How does a small protein hold on to a surface that mixes exposed backbone, greasy side chains and positive charge? Each calls for a different partner: a well-aimed hydrogen bond, a close nonpolar fit or an opposite charge. That was the problem posed to a nanobody by this site on a MaoC-like domain-containing protein from a Myxococcales bacterium.

Target sequence: MSKDEFSEEQKVDRYRAVFYAGASGDFNPIHIDPSVGEKAGFGGPILHGLCTAAWMVDAVSRHVGDPRKIKSMRTRFSAPVRLGDRLSFKGTLQQENEDGTQTYGIEAVNQDDEAVLKRSTVTVGDV

Starting nanobody: DVQLVESGGGLVQPGGSLRLSCAASESISSDYAMAWYRQGPGEQRELVAVIYDGGNTQYADSVKGRFTISRDNAKNMVYLLMSNLRPEDTAVYYCNRDFSGPWGQGTQVTVSS

Backbone model:
Amino acid sequence: MSKDEFSEEQKVDRYRAVFYAGASGDFNPIHIDPSVGEKAGFGGPILHGLCTAAWMVDAVSRHVGDPRKIKSMRTRFSAPVRLGDRLSFKGTLQQENEDGTQTYGIEAVNQDDEAVLKRSTVTVGDV
Amino acid sequence: DVQLVESGGGLVQPGGSLRLSCAASESISSDYAMAWYRQGPGEQRELVAVIYDGGNTQYADSVKGRFTISRDNAKNMVYLLMSNLRPEDTAVYYCNRDFSGPWGQGTQVTVSS
Repeated sequence: MSKDEFSEEQKVDRYRAVFYAGASGDFNPIHIDPSVGEKAGFGGPILHGLCTAAWMVDAVSRHVGDPRKIKSMRTRFSAPVRLGDRLSFKGTLQQENEDGTQTYGIEAVNQDDEAVLKRSTVTVGDV
Repeated sequence: DVQLVESGGGLVQPGGSLRLSCAASESISSDYAMAWYRQGPGEQRELVAVIYDGGNTQYADSVKGRFTISRDNAKNMVYLLMSNLRPEDTAVYYCNRDFSGPWGQGTQVTVSS
């Protein structure tokens, strides 16, 4: 079958969680306070899952060429994302649906090949 | 919205064990990271344990090796097995989905001789 695939990298810059907290209103200390993340066993702050989800959707939007084509998404978070991580997103067309939409399967791994997203999906269709 | 109801707390001697349960009102399938938090007297709520899709777990340093988080997605349940309990584990324990609110009433754990 056709090889409808893409990959993108995203660096989790050290200020991303602060910027995302400001934009989203989610100031949970687990994302912001290094001591909270350290005590929780993460070794530092972890990124908001919805920020990772936004990057997943952005990657698909770039691949299909129009963010208005995004119809739905589903995330499955398999590990924390830490500030300073480098994420590699891989998308593959998994299904052409009967309603004319298409579903991409998305996985993301960090610099240590640990999966942070598994079996996640984005469904796209005509505007 | 999901409703999360904690249970299984109680009074226990130091060194004892308890198993906390969290019942969810709707499917908590592998889509969500599930967590336990606790809040001791006069303290802020702190993350204790989390379980991710595929069973990957993380524990606060203060409980590592003593507590085990688990989930039964078929029953919409999350558990916290607490072993070798210490007085400093005394707190109200809350379960949580994706590190976000809302919070339930929690279940009280008291470790006292």

Every structure and binding effect described here was computed, not measured. Residues are numbered sequentially along each chain, without an antibody numbering scheme.

In the starting model, the binder's CDR2 lay against the target loop from F77 to P80 and reached across to F42. Binder aspartates paired with target arginines, the framework met target I30 and K39, A40 and F42, and CDR3 touched target N28 and I46. Each variant was made from the baseline, the best design up to that point, and compared with it.

## S30→T + D98→F

When S30→T + D98→F went into the binder, predicted affinity fell sharply. S30 in CDR1 had only grazed target R76 and R119, and D98 in CDR3 had grazed target F77. The variant had no reliable docked pose, and the loss could not be assigned to either substitution alone.

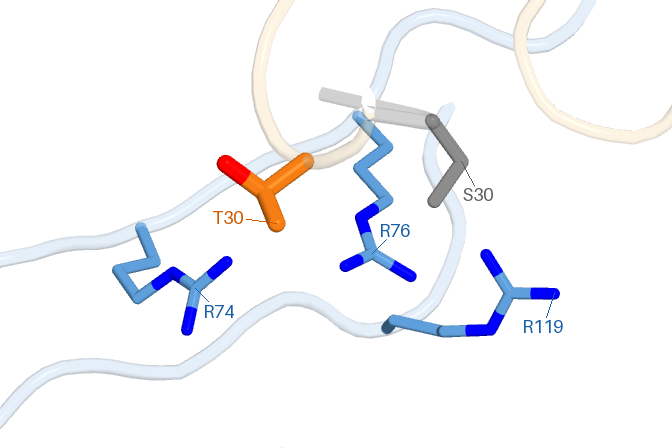
S30→T near target R74, R76 and R119, with the old side chain in gray, the new one in orange and target residues in blue. The close-ups each come from a single predicted structure, whose polar contacts are dashed; the text counts only contacts that most of the models share.

## Y52→E

Y52→E was evaluated for its effect on binding, and the prediction was strongly unfavorable. This CDR2 tyrosine had rested against target F77, S78, A79 and P80. Glutamate gave no dependable pose, plausibly because a small, charged side chain could not reproduce the tyrosine's fit on a mostly nonpolar loop.

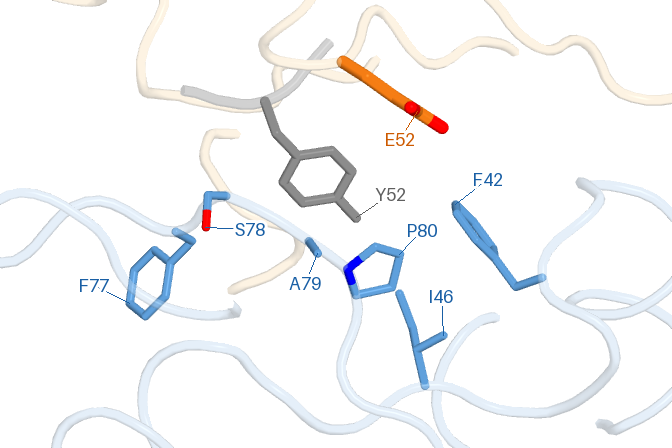
Y52→E beside target F42, I46 and F77 to P80.

## D98→K

The binder was altered by D98→K, and its modelled grip loosened greatly. The charge reversal left no convincing pose. The aspartate's faint contact with target F77 did not explain this, though it may have helped shape CDR3.

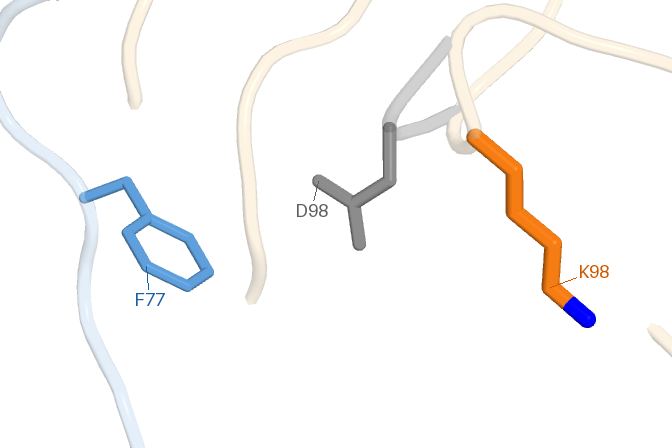
D98→K near target F77, with the variant laid onto the earlier design's pose.

## Y52→T

With Y52→T in place, predicted affinity dropped steeply, and no trustworthy pose emerged. Threonine kept a hydroxyl but was probably too short to cover target F77 to P80 as tyrosine had.

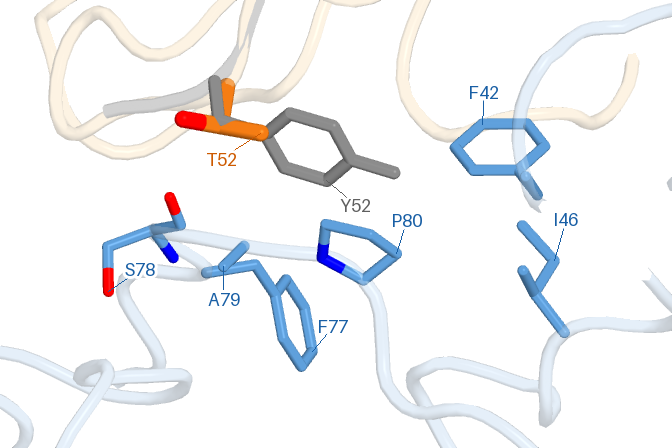
Y52→T beside target F42, I46 and F77 to P80, overlaid on the earlier design's pose.

## Y59→T

Y59→T was assessed next, and the computed verdict was favorable. Both residues at this CDR2 position merely brushed target A40 and G41. Elsewhere, binder F99 gained contact with target I30, while binder A60 lost its backbone hydrogen bond to target A40. Any benefit was probably indirect. The variant became the baseline.

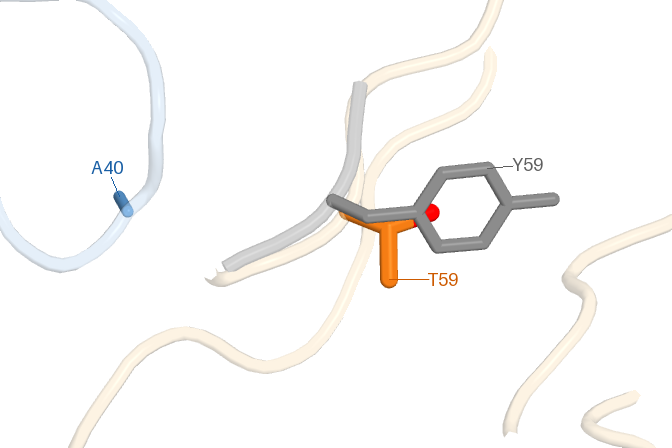
Y59→T near target A40.

## S30→D

Changing the binder by S30→D weakened its predicted hold. Serine had been in slight contact with target R74 and R76, whereas aspartate lay against R76 and formed salt bridges with R76 and R119. Those contacts did not account for the decline. Exposed charges give up water to pair, so a new salt bridge need not be a net gain.

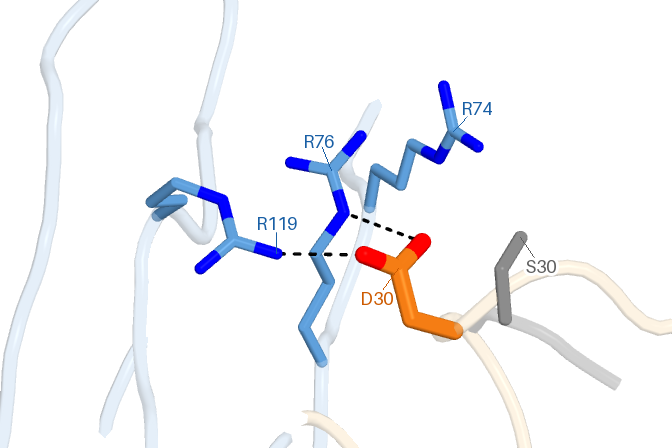
S30→D near target R74, R76 and R119.

## Q58→I

When Q58→I was introduced, predicted affinity rose. The CDR2 glutamine had packed against target G41 and F42 and hydrogen-bonded to the G41 backbone. Isoleucine gave up that bond but kept the packing, suggesting that a nonpolar side chain better suited the neighboring phenylalanine. Binder A60 regained its backbone bond to target A40, and binder F99 lost touch with target I30. I58 joined T59 in the baseline.

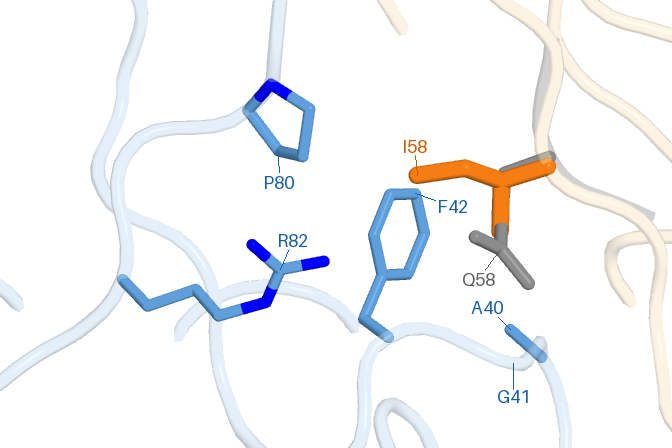
Q58→I beside target A40, G41, F42, P80 and R82.

## Y52→M + D53→E

Y52→M + D53→E was evaluated, and the prediction was heavily unfavorable. Next to the tyrosine's packing, binder D53 had supplied a backbone hydrogen bond to target F77 and a salt bridge to R119. The pair could not be docked with confidence. Losing tyrosine again was the likelier cause, although this variant could not separate the two.

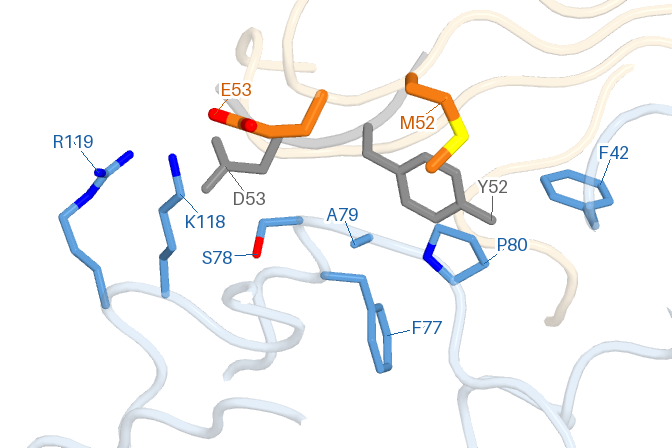
Y52→M + D53→E beside target F42, F77 to P80, K118 and R119.

## I58→P + T59→S

The binder was altered by I58→P + T59→S, and its computed grip became much looser. Proline kept contact with target F42 but lost G41, while serine skimmed A40 and G41 as threonine had. A new hydrogen bond from binder Y37 to target N28 did not compensate. Proline, which restricts the backbone and lacks an amide hydrogen, may have distorted the strand, but it was not tested alone.

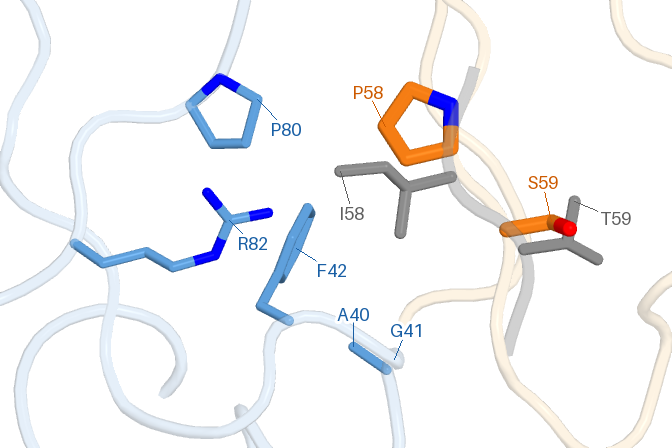
I58→P + T59→S beside target A40, G41, F42, P80 and R82.

## D31→E + Y52→L

Putting D31→E + Y52→L into the binder cut predicted affinity severely and left the pose uncertain. D31 in CDR1 had formed salt bridges with target R74 and R76. Glutamate preserved that charge and leucine offered a nonpolar surface for the target's F77 loop, yet together these similarities were not enough.

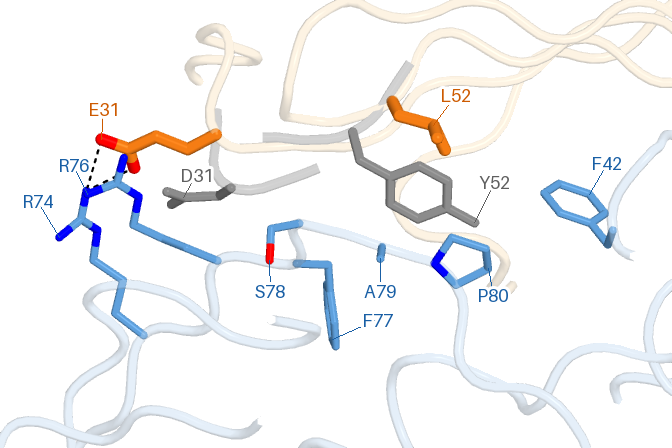
D31→E + Y52→L beside target F42, R74, R76 and F77 to P80.

## Y52→F

Y52→F was put to the test, and the computed effect was strongly unfavorable. Even with the ring retained, no reliable pose remained. The tyrosine hydroxyl therefore seemed to matter, although the packing against target F77 to P80 did not reveal why.

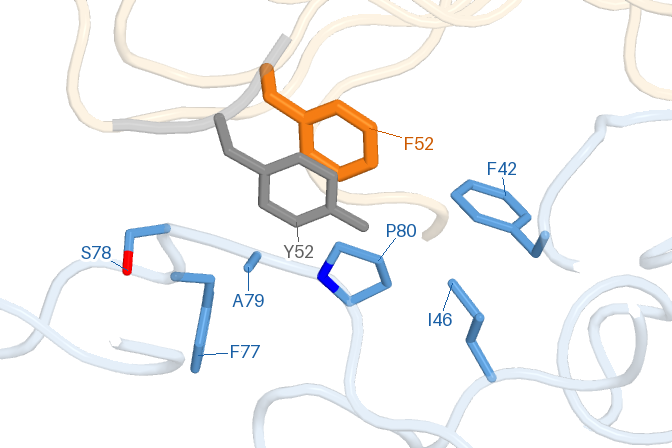
Y52→F beside target F42, I46 and F77 to P80.

## Y52→N + D53→G

After Y52→N + D53→G, the binder's modelled hold was far weaker, with no credible pose. The pair removed both the ring that lay on target P80 and the charge that met target R119. Glycine may also have made CDR2 more flexible.

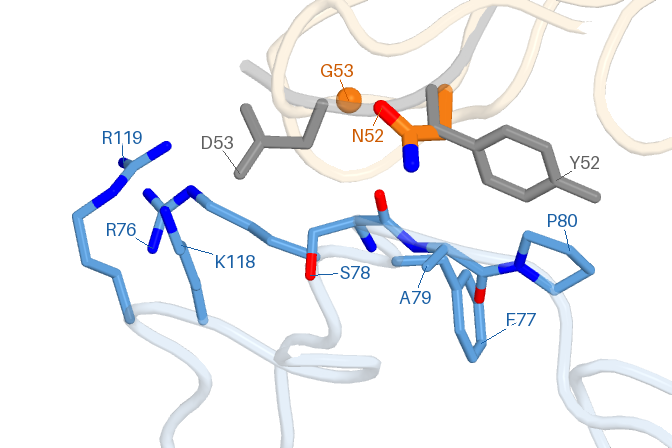
Y52→N + D53→G beside target R76 to P80, K118 and R119, overlaid on the earlier design's pose.

## S30→V

When S30→V went in, predicted affinity held. Serine's glancing contacts with target R76 and F77 gave way to an equally light one with R74, and binder F99 touched target I30 again. Position 30 appeared too peripheral to reward a nonpolar side chain, and the baseline kept serine.

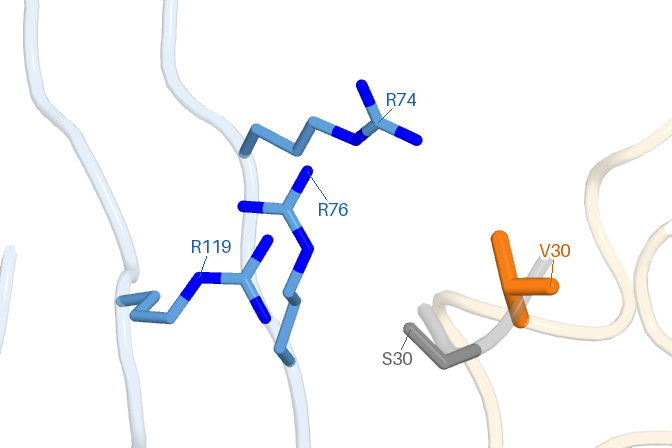
S30→V near target R74, R76 and R119.

## T59→E

T59→E was evaluated, and the prediction was neutral. Glutamate, like threonine, hardly reached target A40 and G41, so its charge probably stayed in water. Binder F99 gained contact with target I30, and binder A60 lost its backbone bond to A40. The same trade had accompanied Y59→T, so it was unlikely to explain that earlier gain by itself. Threonine stayed.

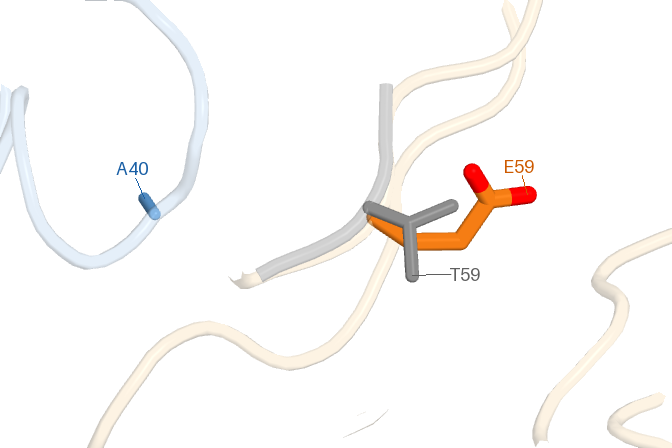
T59→E near target A40.

## Y52→R

The binder was altered by Y52→R, and its predicted grip slackened drastically. Arginine offered length and a flat end group but gave no dependable pose, again suggesting that the target's F77 to P80 loop needed tyrosine's particular shape and chemistry.

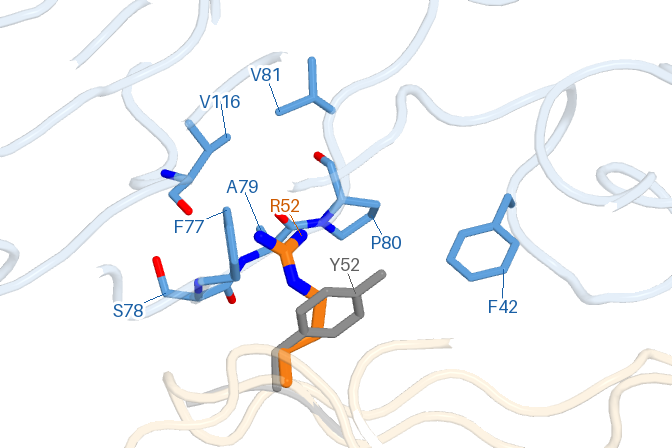
Y52→R beside target F42, F77 to V81 and V116, overlaid on the earlier design's pose.

## D53→E

With D53→E in the binder, predicted affinity was about unchanged. Glutamate preserved the backbone bond to target F77 and the salt bridge to R119, and also leaned on R76. Either acid apparently served, which pointed to Y52→M as the main problem in the earlier pair. The baseline retained aspartate.

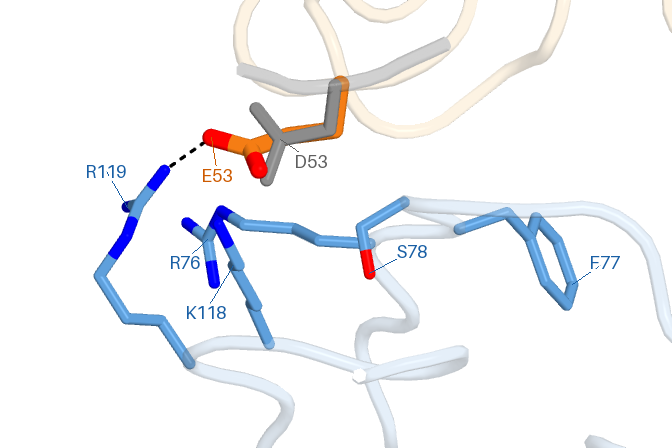
D53→E beside target R76, F77, S78, K118 and R119.

## D31→Q + Y32→F

D31→Q + Y32→F was assessed, and the computed result was favorable. Glutamine surrendered the salt bridges to target R74 and R76 but still lay against R74, and position 31 now hydrogen-bonded to the backbone of T75 and F77. Binder Y32 had made no lasting contact, whereas F32 packed against target F77. Binder F99 also met target I30.

Backbone pairing and aromatic packing may have outweighed the exposed ion pairs, though neither substitution could take sole credit. Both entered the baseline.

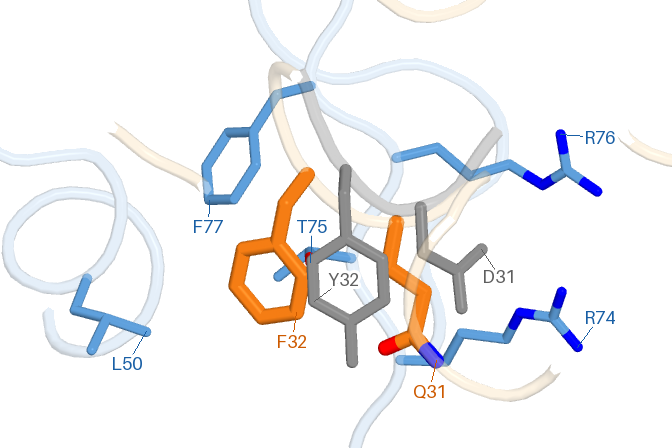
D31→Q + Y32→F beside target L50 and R74 to F77.

## D53→A + G54→E

Altering the binder by D53→A + G54→E loosened its modelled grip. Alanine kept the backbone bond to target F77 but lost the packing on R76 and the salt bridges to R76 and R119. Glutamate took over those bridges from position 54, previously out of contact, and touched target S78 and K118. Meanwhile, binder Q31 lost its bond to target T75. Moving the charge, or replacing a loop glycine, may have shifted the fit.

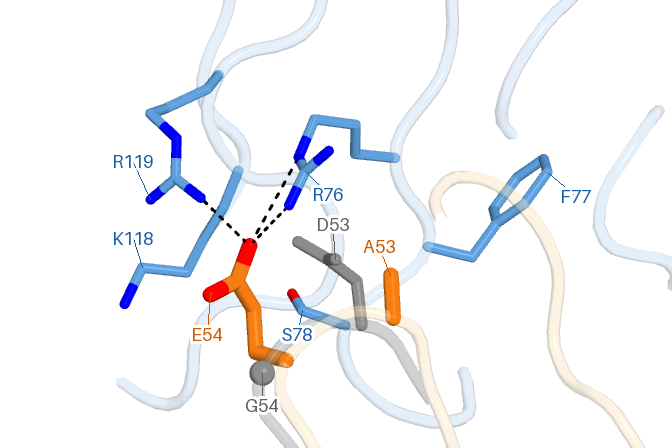
D53→A + G54→E beside target R76, F77, S78, K118 and R119.

## A33→K

When A33→K was placed in CDR1, predicted affinity fell. Lysine packed against target F77, which alanine had scarcely reached, but binder F32 lost its own contact there and binder Q31 lost R74 and T75. The long side chain probably crowded out its neighbors.

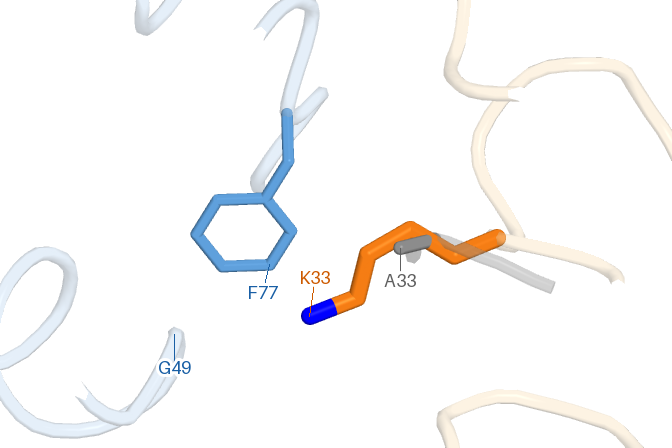
A33→K near target G49 and F77.

## What the target asked of a binder

The best design carried D31→Q + Y32→F + Q58→I + Y59→T. It was predicted to bind far better than the starting nanobody, with a confidently modelled interface.

Final nanobody: DVQLVESGGGLVQPGGSLRLSCAASESISSQFAMAWYRQGPGEQRELVAVIYDGGNTITADSVKGRFTISRDNAKNMVYLLMSNLRPEDTAVYYCNRDFSGPWGQGTQVTVSS

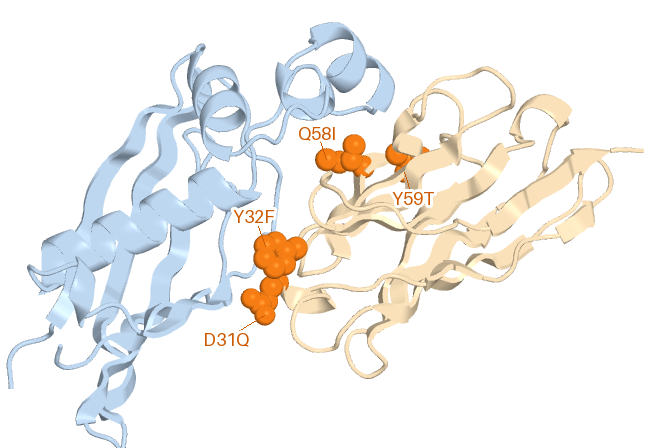
The final complex, with the target in pale blue, the binder in pale orange and the side chains that differ from the start as orange spheres.

Above all, the predictions favored tyrosine at binder position 52, against target F42 and F77 to P80. Beside it, they favored an acid at 53, facing target R76 and R119 while its backbone paired with F77. In CDR1, they preferred Q31 and F32 together, for backbone hydrogen bonds and aromatic packing around target F77, with a small residue at 33.

Around target F42, the models favored nonpolar I58, alongside binder L47, V50 and F99, which were never varied. Binder N56 and D61, also untested, bonded to the backbone of target S78 and K39. At the peripheral position 59, threonine or glutamate did better than tyrosine.

The predictions argued against replacing Y52, even with phenylalanine, against lysine at 33 or 98, and against proline at 58 paired with serine at 59. Nor did they reward an acid added at 30 or moved to 54, however inviting the target's arginines looked.